Target: 7,8-dihydroneopterin aldolase from Alteromonadaceae (possibly one domain of the full protein): MTSPIAHSDRVLIRNLQLDVLIGVYDFERLAPQRVIFEVDLHTDCRPAGLSDNVVDAVNYAQVTDVITKISVASEYQLLEALAEDVATQVLAQFSTVSCIDITIHKPDIMPNDVKVAIAISRTRAAQY
Starting nanobody, numbered sequentially from its first residue: QVQLQESGGGLEQAGDSLRLSCAASGLTSNIIVAGWFRQAPGKEREFVAYIFWSSGRAYYTNSVKGRFTISRDNAKNTVYLQMNSLKPEDTAVYYCARLVFGRSSFSWEDGAYWGQGTQVTVSS

Structure prediction before any mutation:
């Protein structure tokens, strides 16, 4: 049984800090730099809430591990490319996630404490 | 009109410590990163460490992790490299460099200001 479309439940991942090879500057190709992920996993939380059984939930520890493995192994120049890869892989591996929202921050790069980030949202295409 | 001046190089024994300094004139607020590079005789210049000026977060090449520490002092417009547990393979000319916003290049070669270098020699 699903709710009317007005809203959906989410599993939240916040403050996931990783050292990732990212960016176009020469210094950025020399060593990883800190990025911070914020992720919303859209999923119906009612089955897990009713059963109290982890098999009915999105396993946020496994999602976190997937994001970490993709990111640490990657050599993308753009945050958008990293975010796209993460979105694709998470939606492919976690079938009960209907939509993923990803924000990736580069907190160290800008002068005067300016913070920059990108944000994307990707919805699972309807299966036919 | 930006000038970088390294100091603190010298001759040391393996296991000793040494601190390099790099003072800059003309740079105040647009620094992205400051870094140290080194070049041994007959070899290409290699990355040692860099520090984000805004956050102070630092990154190192694998061979110096745990032994070297980069830091910066905003008030003195100076970058330091603390070199502990020195090894003969650390022998090189050490160069400081800075990348700033407002230059058109993403590369150290074309976009950075460089110091003249300071010799570090570590005997076994």
């Amino acid at each position: 049984m699903t709710s009317p479309i007005a809203h959906s439940d989410r599993v939240l991942i916040r403050n996931l800090q990783l050292d990732v090879l990212i960016g176009v500057y020469d210094f950025e190709r020399l060593a990883p730099q800190r990025v911070i992920f914020e992720v919303d996993l859209h999923t119906d939380c009612r089955p897990a809430g009713l059963s109290d059984n982890v098999v009915d939930a999105v396993n946020y520890a496994q999602v976190t591990d997937v994001i970490t493995k993709i990111s640490v192994a990657s050599e993308y120049q753009l945050l958008e490319a990293l975010a796209e890869d993460v979105a694709t892989q998470v939606l492919a591996q976690f079938s009960t996630v209907s939509c993923i929202d990803i924000t990736i921050h580069k907190p160290d790069i800008m002068p005067n404490d300016v913070k920059v980030a990108i944000a994307i949202s990707r919805t699972r295409a309807a299966q036919y | 009109q930006v000038q970088l001046q390294e100091s603190g190089g010298g001759l040391e024994q393996a296991g000793d410590s040494l601190r390099l300094s790099c003072a800059a004139s003309g740079l105040t607020s647009n620094i992205i990163v400051a870094g140290w590079f080194r070049q041994a005789p007959g070899k290409e210049r290699e990355f040692v460490a860099y520090i984000f000026w805004s956050s102070g977060r630092a990154y190192y090449t694998n061979s110096v992790k745990g032994r070297f520490t980069i830091s910066r002092d905003n008030a003195k417009n100076t970058v330091y490299l603390q070199m502990n547990s020195l090894k003969p393979e650390d022998t090189a000319v050490y160069y400081c460099a800075r990348l700033v916003f407002g230059r058109s290049s993403f590369s150290w070669e074309d976009g950075a200001y460089w110091g003249q270098g300071t010799q570090v020699t570590v005997s076994s």
Nothing described here was ever made or assayed; the structures and the binding outcomes alike are computed predictions.

## Phe52 to Tyr

Summary for Phe52 to Tyr: a neutral change, as predicted. In the template, Phe52 in CDR2 packed against the target's Phe27, Gln33, Asp108 and Ile109. Tyr52 kept all four contacts and added a hydrogen bond to Gln33. Elsewhere, binder Tyr50 gained a hydrogen bond to the backbone of target Phe27, while binder Trp108 lost its packing on Leu30. Tyrosine keeps the aromatic ring, which probably explains why so little changed. The template kept Phe52.

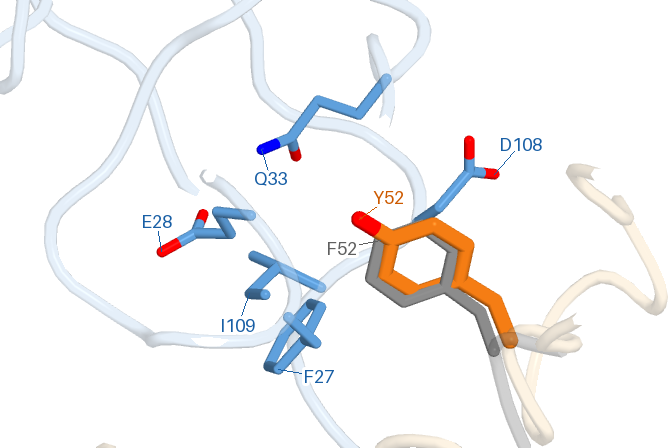
Close-up of Phe52 to Tyr, old side chain gray and new one orange, with the target's Phe27, Glu28, Gln33, Asp108 and Ile109 in blue. Only one of the repeated predictions is pictured each time, with dashes for its possible hydrogen bonds; the text follows the consensus of the predictions, so the two can differ.

## Ser55 to Asp

When introduced into this binder, Ser55 to Asp was predicted to impair binding to the target. Ser55, also in CDR2, had hydrogen-bonded to the target's Asp108 and packed against it. The modelled position of Asp55 was too uncertain to assign contacts. The likely problem was charge: the mutation set a second acid beside Asp108, where a small neutral hydroxyl had been. Ser55 stayed.

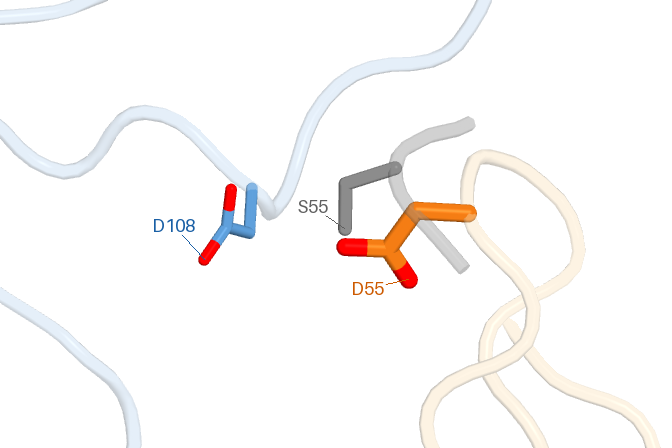
Close-up of Ser55 to Asp with the target's Asp108.

## Phe101 to Gln

Owing to Phe101 to Gln, the complex was predicted to strengthen. Phe101 in CDR3 had packed on the target's Met110 and Pro111; Gln101 touched only Pro111. Around it, binder Asn30 gained a hydrogen bond to Asn112 and Ile32 gained packing on Pro111. Against that, Phe47 lost Ala31, Ser54 lost its hydrogen bond to the backbone of Met110, and Tyr59 lost its hydrogen bond to Asp19. This mixed balance does not explain the gain, though a polar side chain was evidently tolerated here. Gln101 was carried into the template.

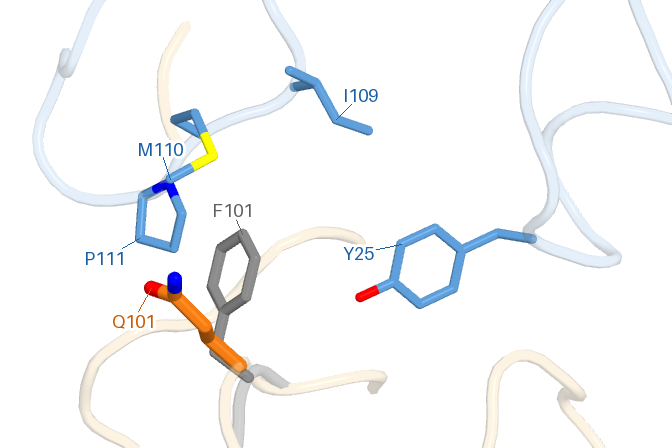
Close-up of Phe101 to Gln with the target's Tyr25, Ile109, Met110 and Pro111.

## Asn30 to Leu, Ile31 to Met and Tyr59 to Trp

Seemingly, the affinity of the mutant carrying Asn30 to Leu, Ile31 to Met and Tyr59 to Trp was lower than the template's, by prediction. In CDR1, Asn30 had packed on the target's Pro111 and hydrogen-bonded to Asn112, while Ile31 made only marginal contact with Pro111. In CDR2, Tyr59 had packed on Ala31, Pro32 and Gln33 and hydrogen-bonded to the backbone of Arg34. None of the three replacements settled into a reliable modelled position. Leucine cannot replace asparagine's hydrogen bond, which may have contributed, but the three mutations were not separated. All were dropped.

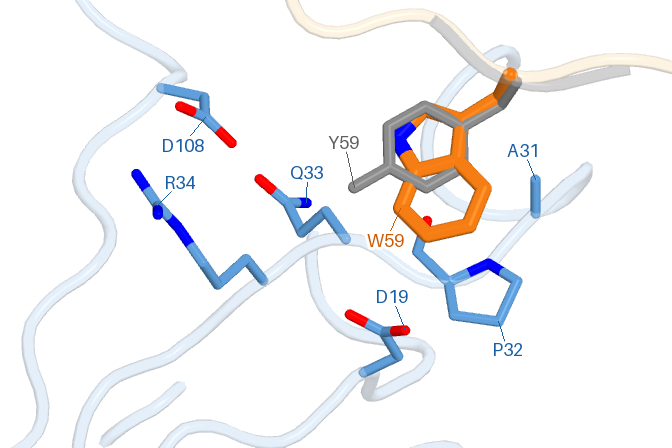
Close-up of Tyr59 to Trp with the target's Asp19, Ala31, Pro32, Gln33, Arg34 and Asp108.

## Val33 to Ile

Summary for Val33 to Ile: a setback, in the prediction. Val33 in CDR1 had packed on the target's Phe27. Ile33 is just as nonpolar but slightly larger, and its placement was unreliable. The extra bulk was perhaps hard to accommodate in this particular template, which kept Val33.

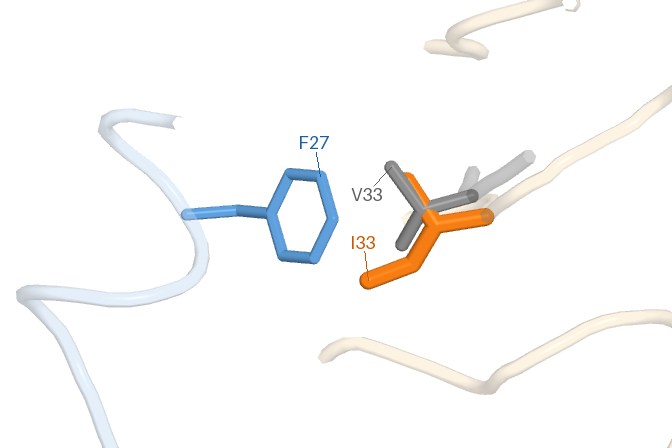
Close-up of Val33 to Ile with the target's Phe27.

## Tyr59 to Asp

When introduced into this binder, Tyr59 to Asp was predicted to have no effect on binding to the target. Asp59 packed only on the target's Ala31, giving up Pro32, Gln33 and the hydrogen bond to the backbone of Arg34. Losing those contacts at no predicted cost suggests that tyrosine's long reach was worth little here. The template nevertheless kept Tyr59.

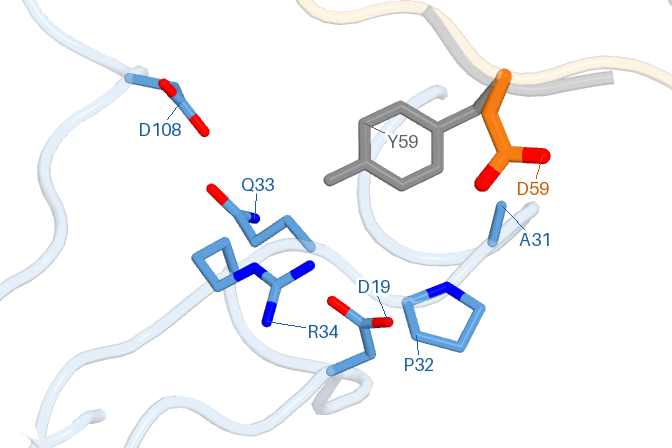
Close-up of Tyr59 to Asp with the target's Asp19, Ala31, Pro32, Gln33, Arg34 and Asp108.

## Tyr59 to Leu and Ser107 to Gln

Owing to Tyr59 to Leu and Ser107 to Gln together, the complex was predicted to stay as it was. Leu59, like Asp59 before it, kept only Ala31. In CDR3, Ser107 had scarcely met the target's Asp26, whereas Gln107 packed on it. One position lost contacts and the other gained some, so the two effects may have cancelled, or neither may have mattered. Neither mutation was kept.

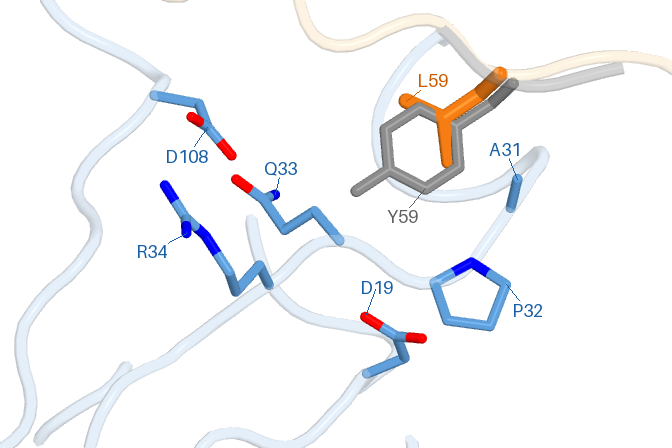
Close-up of Tyr59 to Leu with the target's Asp19, Ala31, Pro32, Gln33, Arg34 and Asp108.

## Ser54 to Lys

Seemingly, the Ser54 to Lys mutant's predicted affinity for the target was lower than the template's. In this template, Ser54 in CDR2 hydrogen-bonded to the backbone of the target's Asp113. Lys54 had no dependable modelled position. Its positive charge might have been expected to suit Asp113, yet that brought no predicted benefit; the long side chain probably fitted poorly where a small one had sat. Ser54 remained.

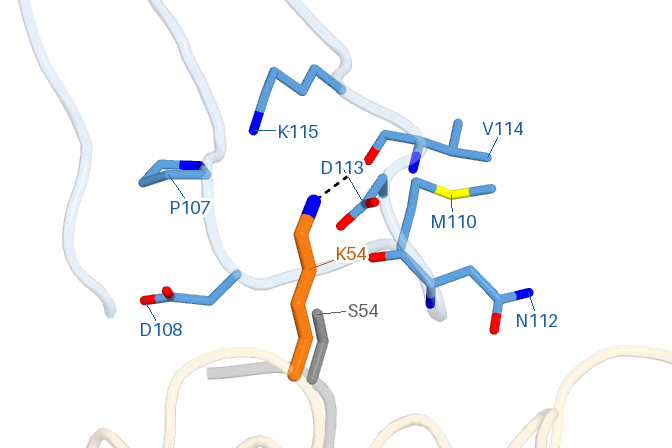
Close-up of Ser54 to Lys with the target's Pro107, Asp108, Met110, Asn112, Asp113, Val114 and Lys115.

## Ser107 to Asn

Summary for Ser107 to Asn: predicted to be a neutral change. Ser107 lay at the margin of the target's Asp26, and Asn107 packed on it. The added contact appears to have been worth little, perhaps because it was a modest one between polar groups. The template kept Ser107.

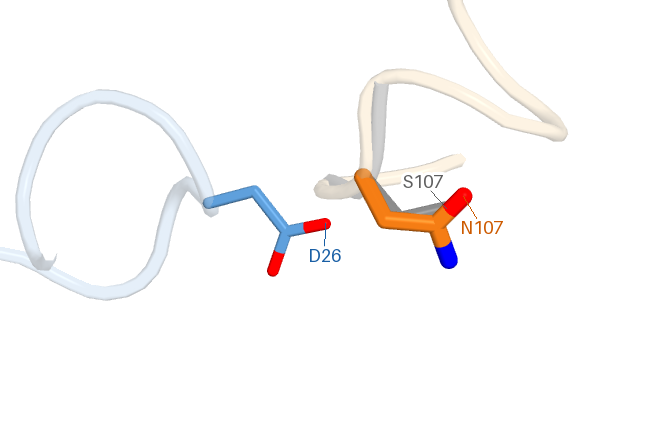
Close-up of Ser107 to Asn with the target's Asp26.

## Ile32 to Phe

When introduced into this binder, Ile32 to Phe was predicted to impair binding to the target. Ile32 in CDR1 had packed on four target residues: Tyr25, Phe27, Ile109 and Pro111. Phe32 kept Tyr25 and Pro111 but lost Phe27 and Ile109. The larger, flat ring seems to have fitted this nonpolar patch less well than the branched aliphatic chain. Ile32 stayed.

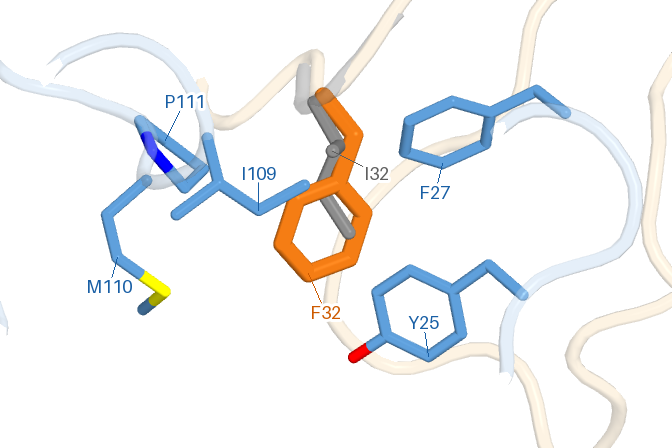
Close-up of Ile32 to Phe with the target's Tyr25, Phe27, Ile109, Met110 and Pro111.

## Ser54 to Val, Ser55 to Gly and Ser107 to Asn

Owing to Ser54 to Val, Ser55 to Gly and Ser107 to Asn together, the complex was predicted to weaken greatly. In the template, Ser54 hydrogen-bonded to the backbone of the target's Asp113, and Ser55 both hydrogen-bonded to and packed on Asp108. None of the new residues could be placed reliably. Neither valine nor glycine has a side chain able to hydrogen-bond, a likely cause of the loss. Ser107 to Asn had been neutral alone, which points toward positions 54 and 55 without dividing the blame between them. The template was unchanged.

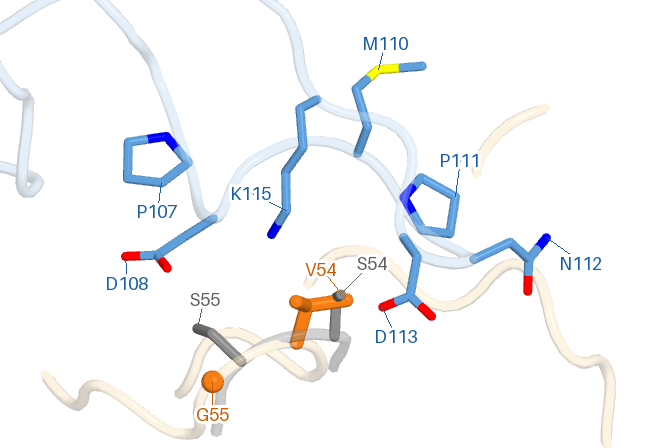
Close-up of Ser54 to Val and Ser55 to Gly with the target's Pro107, Asp108, Met110, Pro111, Asn112, Asp113 and Lys115.

## Ile32 to Gly

Seemingly, the Ile32 to Gly mutant's affinity for the target was far lower than the template's, according to the prediction. Glycine has no side chain with which to replace isoleucine's packing on the target's Tyr25, Phe27, Ile109 and Pro111, and the mutant's own pose was uncertain. Losing that nonpolar contact is the probable reason. Ile32 was retained.

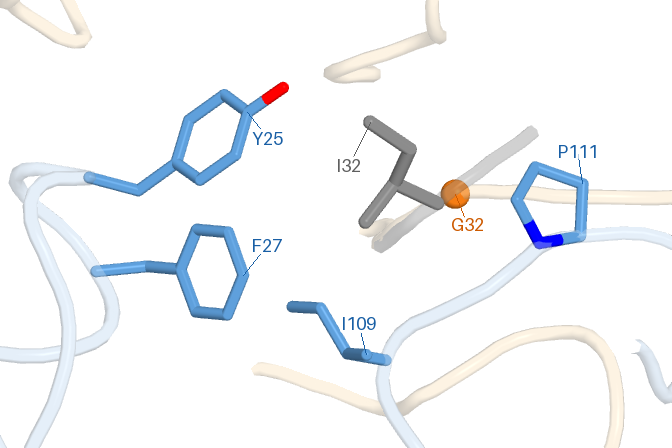
Close-up of Ile32 to Gly, the mutant laid onto the earlier design's pose, with the target's Tyr25, Phe27, Ile109 and Pro111.

## Tyr59 to Ala

Summary for Tyr59 to Ala: a large improvement, as predicted. Ala59 only grazed the target's Ala31, losing the packing on Pro32 and Gln33 and the hydrogen bond to the backbone of Arg34. Lost contacts cannot explain a gain, and the aspartate and leucine mutants had shed much the same ones without benefit. Perhaps a side chain both small and uncharged suits this spot best. Ala59 entered the template.

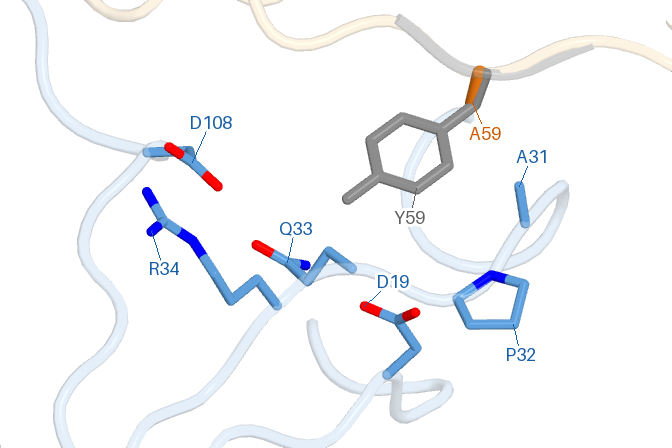
Close-up of Tyr59 to Ala with the target's Asp19, Ala31, Pro32, Gln33, Arg34 and Asp108.

## Phe52 to Gln, Phe106 to Met and Trp108 to Arg

When introduced into this binder, Phe52 to Gln, Phe106 to Met and Trp108 to Arg together were predicted to have no effect on binding to the target. Gln52 hydrogen-bonded to the target's Gln33 and packed on Asp108, but lost Phe27 and Ile109. In CDR3, Met106 kept the backbone hydrogen bond to Asp26 and packed on that residue, giving up Val24 and Tyr25. Trp108 had packed on Asp26 and Phe27; Arg108 held no lasting contact. So much lost packing makes the neutral result surprising, and the contacts do not account for it. All three original residues stayed.

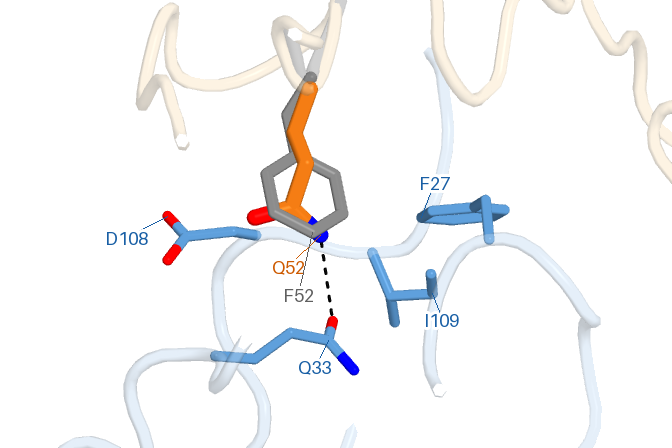
Close-up of Phe52 to Gln with the target's Phe27, Gln33, Asp108 and Ile109.

## Phe52 to Tyr, Leu99 to Phe and Gly111 to Ala

Owing to Phe52 to Tyr, Leu99 to Phe and Gly111 to Ala together, the complex was predicted to strengthen. Tyr52 packed on the target's Phe27, Asp108 and Ile109. In CDR3, Leu99 had packed on Phe27 alone, and Phe99 reached Tyr25 as well. Position 111 had no lasting target contact before or after. Binder Phe37 and Trp108 both gained packing on Leu30, while Asn30 lost its contacts with Pro111 and Asn112. An added aromatic ring beside Tyr25 and Phe27 may have helped, especially as Phe52 to Tyr had been neutral alone in the starting design, but the contributions were not separated. All three mutations joined the template.

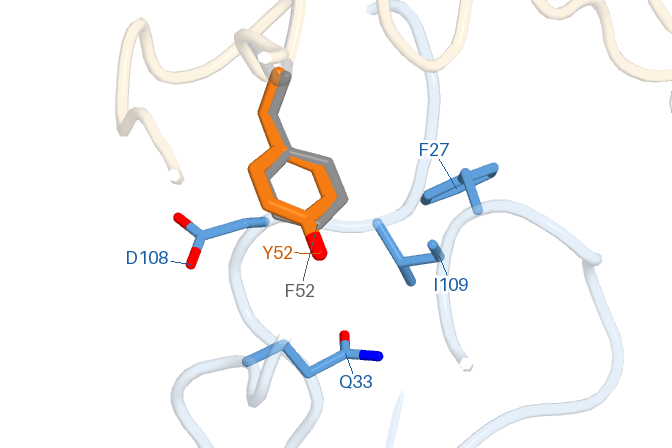
Close-up of Phe52 to Tyr with the target's Phe27, Gln33, Asp108 and Ile109.

## Asn30 to Ser and Val33 to Ile

Seemingly, the affinity of the Asn30 to Ser and Val33 to Ile mutant was higher than the template's, again by prediction. Asn30 had made only slight contact with the target's Pro111; Ser30 packed on it, as did binder Ser54. Ile33 packed on Phe27, just as Val33 had. Val33 to Ile had been a setback alone in an earlier template, so either Ser30 supplied the gain or the altered surroundings now accommodated isoleucine. The trials do not settle which. Both mutations were carried forward.

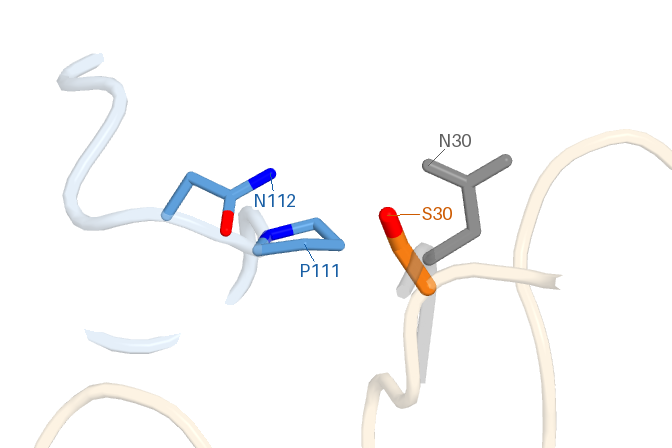
Close-up of Asn30 to Ser with the target's Pro111 and Asn112.

## The final design

This last mutant was the best overall, predicted to bind far better than the starting nanobody. It carries Asn30 to Ser, Val33 to Ile, Phe52 to Tyr, Tyr59 to Ala, Leu99 to Phe, Phe101 to Gln and Gly111 to Ala.

Final nanobody: QVQLQESGGGLEQAGDSLRLSCAASGLTSSIIIAGWFRQAPGKEREFVAYIYWSSGRAAYTNSVKGRFTISRDNAKNTVYLQMNSLKPEDTAVYYCARFVQGRSSFSWEDAAYWGQGTQVTVSS

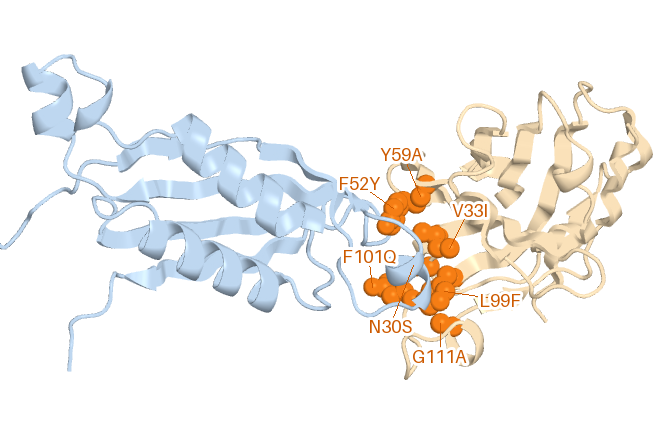
The whole final complex, target pale blue and binder pale orange, with the side chains that differ from the start as orange spheres.

## What this target wants from a binder

The predictions favor a nonpolar centre facing the target's Tyr25, Phe27 and Ile109. Position 32 carries much of it and wants isoleucine: phenylalanine was worse and glycine far worse. An aromatic residue suits position 52, although glutamine was tolerated within a neutral trio. Phenylalanine at 99 looks favorable, but was tested only in company. Isoleucine at 33 appears to depend on its surroundings.

Beside the target's Asp108 and Asp113, the predictions favor small, neutral, hydrogen-bonding serines at 54 and 55. They speak against lysine at 54 and an added acid at 55, and probably against losing both hydroxyls together.

At position 59, by the target's Ala31, alanine was strongly preferred, while aspartate and leucine brought no gain. Glutamine is favored over phenylalanine at 101, near Pro111. Extra reach toward Asp26 from position 107 earned nothing.

Binder Phe47, Tyr50 and Arg57 were never varied. Their modelled contacts, including Arg57's salt bridge with the target's Asp19, are reasons to keep them, not proof that they matter. More contacts did not reliably mean a better prediction; the fit of each side chain to its own spot was the safer guide.